Designing a minibinder against the glycine cleavage system transcriptional repressor

Which surface of the target does the binder cover? It lies across two neighbouring patches of the glycine cleavage system transcriptional repressor from Gammaproteobacteria. One is the strand from Asn31 to Leu40, with the loop and helix from Pro15 to Asn26 beside it. The other is formed by Arg92, Arg122 to Ala128 and Leu135 to Val139. The surface is mixed: greasy spots such as Trp32 and Val139 sit among the basic residues Arg36, Lys39, Arg92 and Arg122.

The target sequence is: MQIHMLISFIADDRPGLVKSLSEVVNAHQGNWLESRMAKLSGKFAGVVRVAVPEERVGEFDGALQSLGNEGLTLRLETCPDTPVAADLVPYRLEILGHDRPGIVHEFSAALARRHINVFDLRSDITSAAMSADPLFTAVASFHAPADLDIDELRDQLEAIADELLLEYTLSAL

What does the starting binder, a minibinder of 83 residues, bring to it? Its third strand pairs with the target strand, with backbone hydrogen bonds from Tyr49, Tyr51, Leu53 and Asn55 to Lys39, Met37, Ser35 and Leu33. Its first two strands place Glu5, Asp7, Phe24 and Phe26 around Arg92, Arg122 and Val139, and Glu64 on its helix caps the loop at Gly16.

The starting binder sequence is: SSIVELDIEQEIRVGDRIVTLTVFFFVDREQLSPDISDPDGDDNLDYNYSYSLRNPGGGPIPSEEEIDAAVERAKAIAREKLQ

Co-folded model of the target and the binder:
Amino acid sequence: MQIHMLISFIADDRPGLVKSLSEVVNAHQGNWLESRMAKLSGKFAGVVRVAVPEERVGEFDGALQSLGNEGLTLRLETCPDTPVAADLVPYRLEILGHDRPGIVHEFSAALARRHINVFDLRSDITSAAMSADPLFTAVASFHAPADLDIDELRDQLEAIADELLLEYTLSAL
Amino acid sequence: SSIVELDIEQEIRVGDRIVTLTVFFFVDREQLSPDISDPDGDDNLDYNYSYSLRNPGGGPIPSEEEIDAAVERAKAIAREKLQ
Repeated sequence: MQIHMLISFIADDRPGLVKSLSEVVNAHQGNWLESRMAKLSGKFAGVVRVAVPEERVGEFDGALQSLGNEGLTLRLETCPDTPVAADLVPYRLEILGHDRPGIVHEFSAALARRHINVFDLRSDITSAAMSADPLFTAVASFHAPADLDIDELRDQLEAIADELLLEYTLSAL
Repeated sequence: SSIVELDIEQEIRVGDRIVTLTVFFFVDREQLSPDISDPDGDDNLDYNYSYSLRNPGGGPIPSEEEIDAAVERAKAIAREKLQ
């Protein structure tokens, strides 16, 4: 009987990390189903959904933890079957402006108050060409209930953008 | 906006199966290296990316070398789109 599990990991980036992880999965009759991984600031980190025979989970966990000797910090969790909610609408939020503390906090708090989870967030701080002031850029993707008052959300985002002197765009996908 | 998002999909053959790699780039055109077309050049595409692997049906994923090669192909496509 197969059980779905989620591996989360982080390590200093180096060749052989995916190889080591996949070898453990294969050695325990596991199936690597989906994953999302990123290189950032000299680290390699990600999440992997696997299916593993239930009778092998204990030894699989032990083998995964042994990768700590190779510099991988890992967690293993069961993945409960969660029904996919119907009537979710995908949105994209772009943010641009001069960097300052609290940008991500203010925007994420507005979404969280409406029970919106961010699916993906990419952000960076870049130097303006001839300016000394750094620019913050971000793109967030989220799904929101179809019954969400999107106009009320837009009003709140506009207020945040005006207060923080940012540009933003909110688009349905 | 000078910010460009590029999601480049690559298919990798593993035996009789196809595994899908999607590479996600998030770049500011104004921060690209002066020679984006130089494959040996150093630019943001070499340091800041993420990827997903989709392996329906299960089975072994591509080798690390195969993943790296697919990422390099995705970077080449991204550089063409950014010119």

How far can the results be trusted? Structures and binding effects here are all computed predictions; nothing has been measured in a laboratory. Each trial is compared with the reference, the best design so far, and its edits are carried forward only if they are predicted to improve on it.

What does F24L+F26Y+I61T do, changing two phenylalanines on strand 2 and an isoleucine in the loop before the helix? It is predicted to be very harmful. In the reference, Phe24 packs against Arg36 and Arg122, Phe26 covers Arg122 to Asp124 and Thr137 to Val139, and Ile61 sits on Ser22 and Trp32. With the edits, the model finds no dependable placement at this site. Losing the aromatic ring at 24 may contribute, but the three edits cannot be separated.

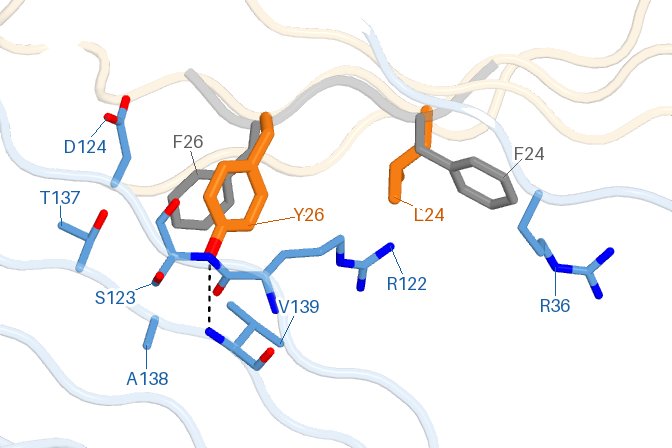
F24L and F26Y, with the old side chains in gray, the new ones in orange and target residues including Arg36, Arg122 and Val139 in blue. Only one of the repeated predictions is pictured each time, with dashes for its possible hydrogen bonds; the text counts only contacts that most of the models share.

And F26A+Y49R+G59F, which touches strand 2, strand 3 and a loop? This is expected to be a far weaker binder, again without a reliable placement. Phe26 has its broad contact, Tyr49 packs on Lys39 as well as pairing with it, and Gly59 makes a backbone hydrogen bond to Asn31. Alanine is much smaller than phenylalanine, which probably leaves the area around Thr137 and Val139 poorly filled.

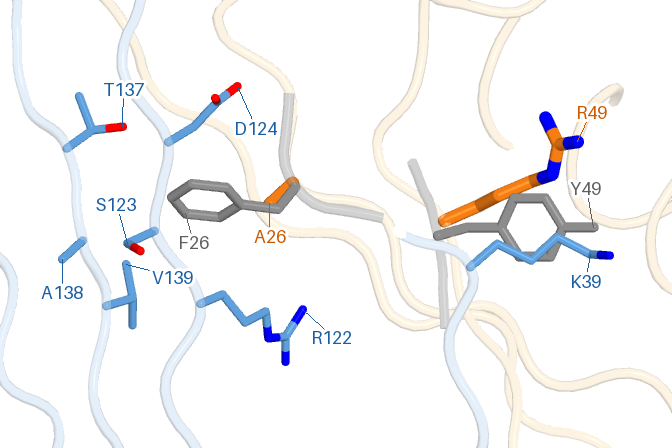
F26A and Y49R laid onto the earlier design's pose, near target residues Lys39, Arg122 and Val139.

What if strand 3 and the loop before it take N48Y+S50I+Y51I? The trial is predicted to be very harmful, and the binding arrangement is lost. Asn48 has only slight contact with Lys39 and Leu40, Ser50 rests on Ala38, and Tyr51 packs on Met37 and Phe44. Isoleucine is bulkier than serine, so crowding at Ala38 is one possible cause.

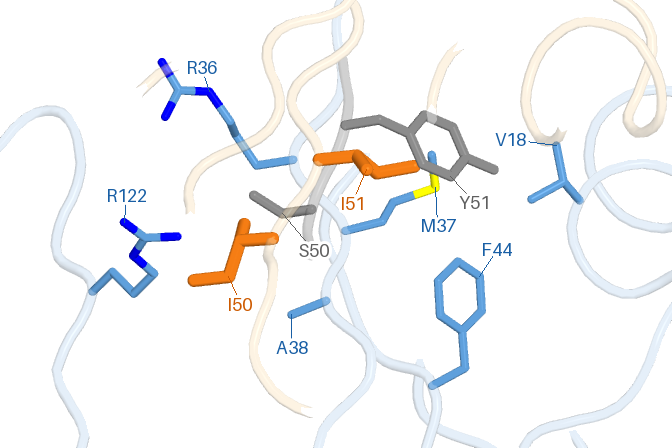
S50I and Y51I beside target residues Met37, Ala38 and Phe44.

Is F24L+E64D, one edit on strand 2 and one at the helix, any different? It is expected to bind much more weakly, though here the site is kept. Leu24 holds on to Arg122 but not Arg36, while Asp64 keeps its side-chain hydrogen bonds to the backbone of Gly16 and Lys19. Elsewhere, Asp7 loses its salt bridge with Arg122, and Phe26 its contact with Asp124. The smaller, ringless leucine may hold the arginine patch less well.

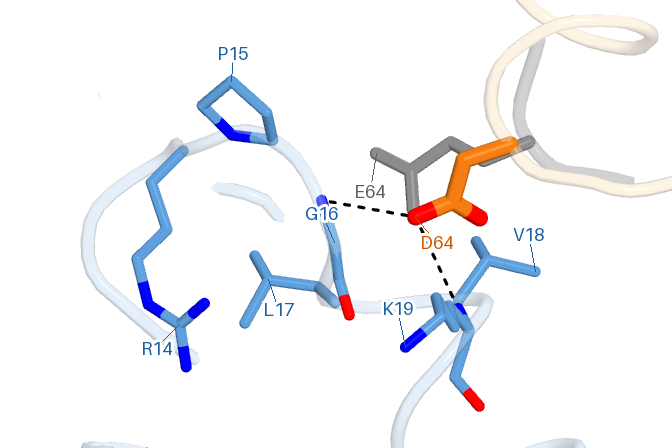
E64D at the target loop and helix start, with Gly16, Val18 and Lys19 drawn.

How does I61L+E64A fare, with both edits near the target's helix? It is predicted to be very harmful, with no trustworthy placement left. Ile61 packs on Ser22 and Trp32 in the reference, and Glu64 bonds to the backbone of Gly16 and Lys19. Alanine has no polar group to make those bonds, which plausibly matters, although I61L may share the blame.

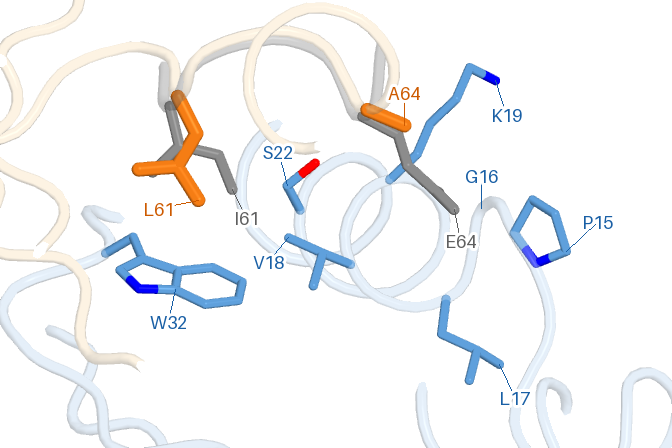
I61L and E64A near target residues Gly16, Lys19, Ser22 and Trp32.

What comes of Q31K+E64D+I67L, which spans a loop and the helix? A much weaker binder is expected, and the model cannot settle the complex. Gln31 packs on Thr126, Glu64 holds the Gly16 loop, and Ile67 just reaches Val18. Since aspartate at 64 can keep its bonds in another combination, the contacts do not say which edit does the damage.

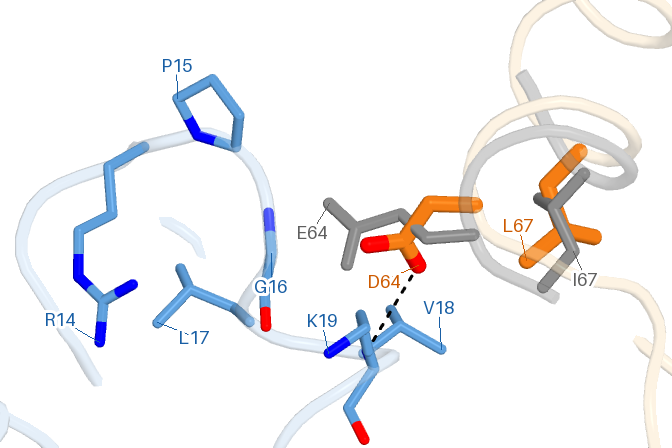
E64D and I67L near target residues Gly16, Val18 and Lys19.

Can the strands accept F24R+Y49F? The pair is predicted to be very harmful, and the binding mode disappears. Phe24 lies against Arg36 and Arg122, so an arginine there probably meets repulsion from like charges. Y49F removes only a hydroxyl from the residue that packs on Lys39, but its own effect is not isolated.

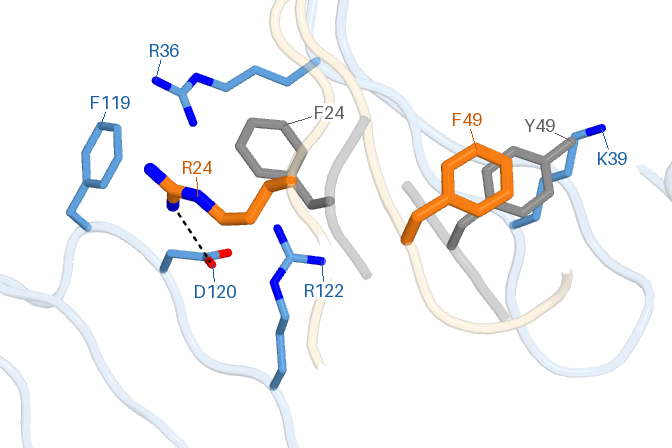
F24R and Y49F, with target residues Arg36, Lys39 and Arg122 drawn.

What about F24M+I67L, a methionine on strand 2 and a leucine on the helix? It is expected to be a weaker binder, by a plain margin rather than a large one. Met24 loses Arg36 and keeps only a slight touch on Arg122, while residue 67 grazes Val18 before and after. The flexible methionine likely replaces the flat ring poorly.

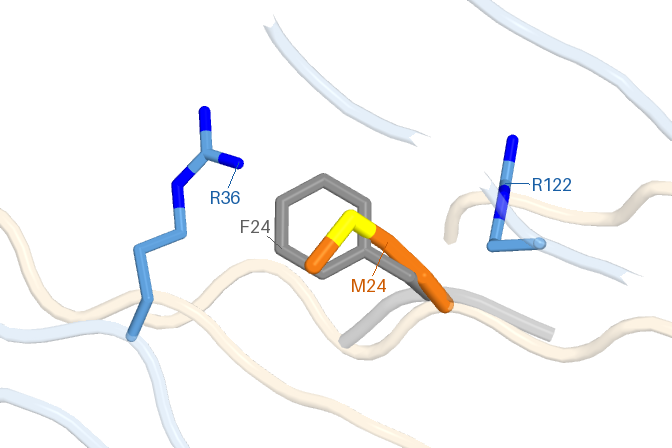
F24M beside target residues Arg36 and Arg122.

And F25M+S52K, on strands 2 and 3? This trial is predicted to be helpful, and both edits join the reference. Phe25 has little contact with Arg122, and Met25 has no steady contact at all. Lys52 still packs on Arg36 despite the like charge. Elsewhere, Ile3 gains Thr126, Asn48 bonds to the backbone of Ser41 and Glu64 to that of Val18, while Phe24 loses Arg36 and Gln31 loses Thr126. These gains may outweigh the losses, but the contacts do not show which edit brings them.

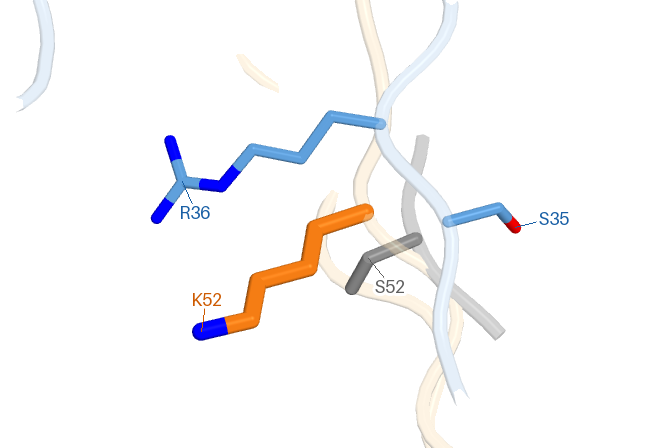
S52K beside target residues Ser35 and Arg36.

Where does I3L+Y49H+E64K lead from the new reference? It is predicted to be very harmful, with no credible complex. Ile3 packs on Thr126, Leu135 and Thr137, Tyr49 covers Lys39, and Glu64 bonds to the backbone of Gly16, Val18 and Lys19. E64K puts a positive charge close to Lys19, a likely source of repulsion, though the other edits may also weigh.

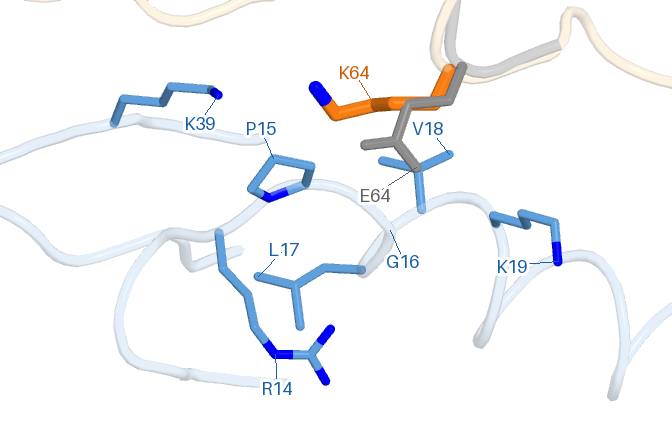
E64K laid onto the earlier design's pose, near target residues Gly16, Val18 and Lys19.

What follows from F24L+Y51F+L53A, three edits on the central strands? A far weaker binder is expected, and the placement is no longer dependable. Phe24 packs on Arg122, Tyr51 on Met37 and Phe44, and Leu53 pairs with Ser35 through its backbone. Trimming leucine to alanine and losing the ring at 24 both remove greasy bulk, which may loosen the interface.

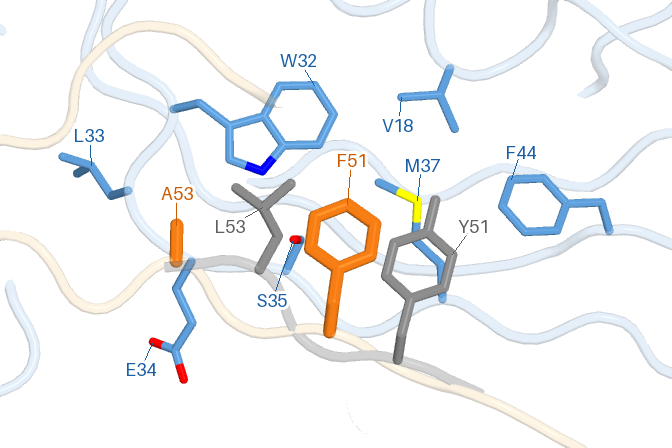
Y51F and L53A near target residues Leu33, Ser35, Met37 and Phe44.

Does Y51S+N55M suit the strand pairing? The trial is predicted to be very harmful, although both backbone bonds survive, to Met37 and Leu33. Ser51 no longer packs on Met37 and Phe44. Met55 packs on Trp32 but gives up the side-chain bond to that residue's backbone, and Glu64 loses its bond at Val18. Methionine cannot replace asparagine's polar group, a probable part of the cost.

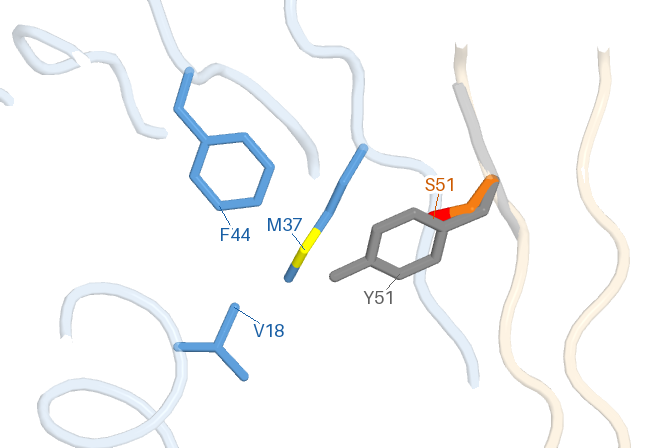
Y51S beside target residues Val18, Met37 and Phe44.

What is the effect of F26L+R54S? It is expected to be a weaker binder, by a plain margin. Leu26 keeps Arg122 and Ser123 but loses Asp124, Thr137, Ala138 and Val139, while Ser54 gives up the salt bridge between Arg54 and Glu34. The bonds from Asn48 to Ser41 and from Gly59 to Asn31 go too. Leucine's smaller side chain probably covers less of the surface.

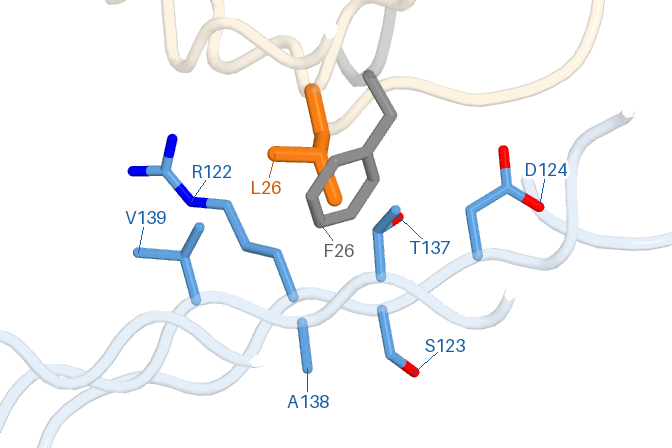
F26L near target residues Arg122, Asp124, Thr137 and Val139.

How does Y47E+Y51T+K52R change strand 3 and the loop before it? The trial is predicted to be helpful, and all three edits are carried forward. Residue 47 stays at the fringe near Lys39. Thr51 keeps the backbone bond to Met37 but loses the packing on Met37 and Phe44, and Arg52 stays against Arg36 as Lys52 did. The listed contacts do not explain the gain.

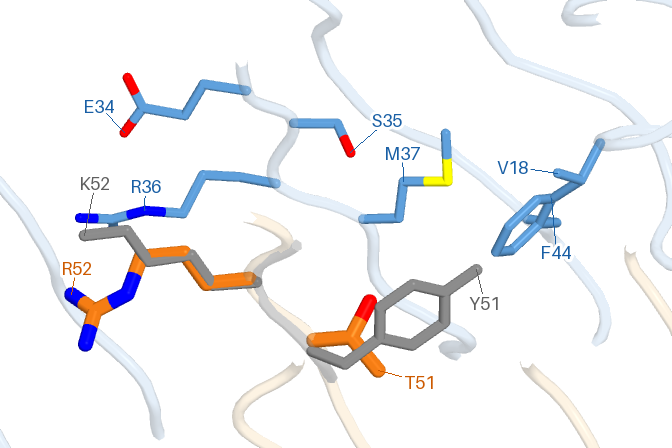
Y51T and K52R near target residues Arg36, Met37 and Phe44.

What does E5F+N55V do to this newer reference? It is predicted to be harmful. Glu5 forms salt bridges with Arg92 and Arg122; Phe5 still packs on both and on Val139, but it carries no charge to pair with them, a likely loss. Val55 keeps its backbone bond to Leu33 but not the side-chain bond to Trp32. Asp7 also loses its salt bridge with Arg122.

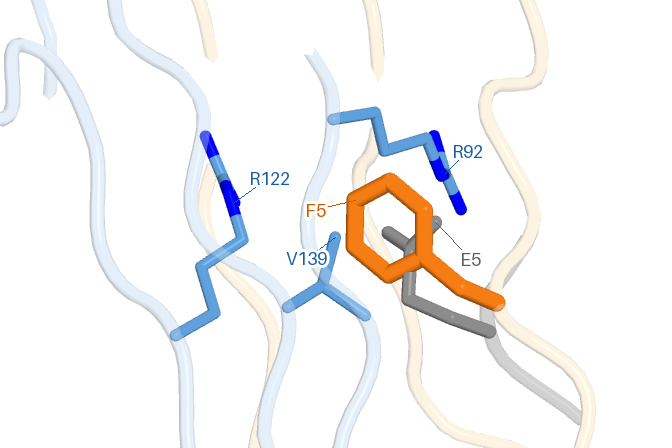
E5F beside target residues Arg92, Arg122 and Val139.

Does N48F+E64D fit any better? It is expected to be a much weaker binder. Phe48 leaves Leu40 for Asp124, and Asp64 keeps its bonds to Gly16 and Lys19 but loses the one to Val18. Ile3 also loses Thr126. Aspartate's shorter side chain may explain the lost bond, but not necessarily the whole decline.

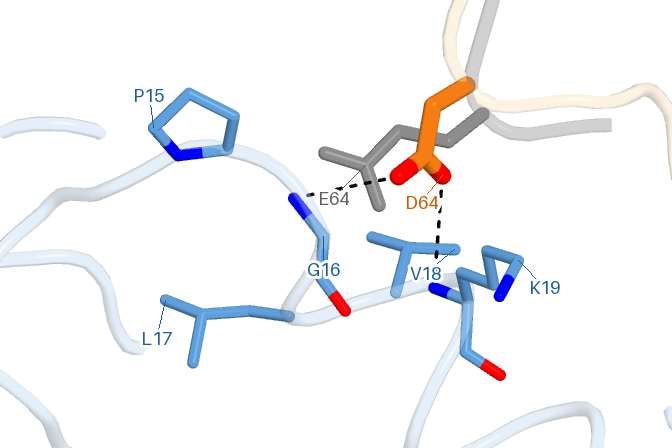
E64D near target residues Gly16, Val18 and Lys19.

And F24R+P56E+I61V, spread over strand 2 and the loops? It is predicted to be very harmful, and no reliable complex remains. Phe24 packs on Arg122, Pro56 hardly meets Leu33, and Ile61 covers Ser22 and Trp32. Arginine at 24 again brings like charge to Arg122, a plausible problem, with the other two edits unresolved.

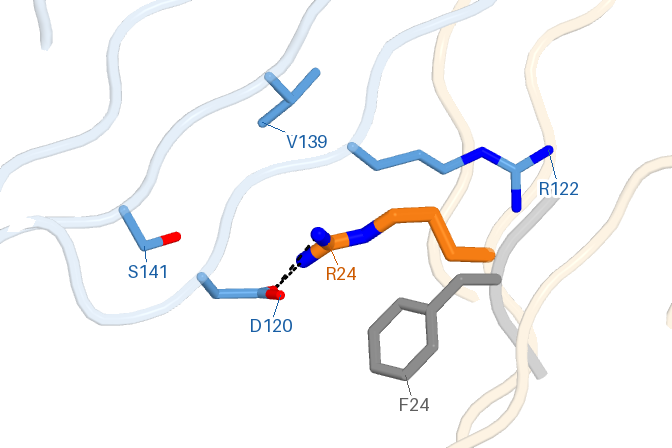
F24R near target residues Asp120, Arg122 and Val139.

Which design stands best at the end? It is the one carrying F25M, S52R, Y47E and Y51T, predicted to be a far stronger binder than the start.

The final binder sequence is: SSIVELDIEQEIRVGDRIVTLTVFMFVDREQLSPDISDPDGDDNLDENYSTRLRNPGGGPIPSEEEIDAAVERAKAIAREKLQ

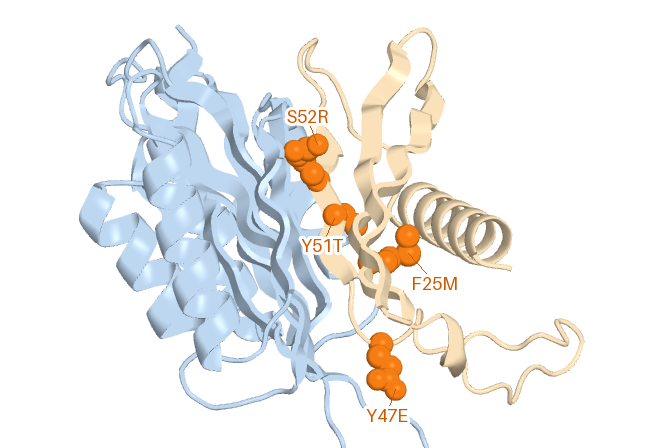
The whole final complex, with the target in pale blue, the binder in pale orange and the side chains that differ from the start as orange spheres.

What, then, does this target want from a binder? The predictions favor a phenylalanine at 24 against Arg122, since leucine, methionine and arginine all fare worse there, and a phenylalanine at 26 over Arg122 to Val139, where tyrosine, alanine and leucine do. They favor acids facing the arginines: Glu5, and Asp7, which is never edited. Glu64 suits the backbone of Gly16, Val18 and Lys19 better than aspartate, alanine or lysine, and Asn55 suits Trp32 better than methionine or valine. Ile61 is the best choice seen near Trp32, and Tyr49 at Lys39. Along strand 3, backbone pairing seems to matter more than bulk at 51, where threonine is accepted but isoleucine, phenylalanine and serine sit in losing combinations. Position 52 tolerates lysine or arginine beside Arg36, so like charge is not always costly, yet arginine at 24 is best avoided. Nearly all these lessons come from edits made together, so each remains a lead to test singly.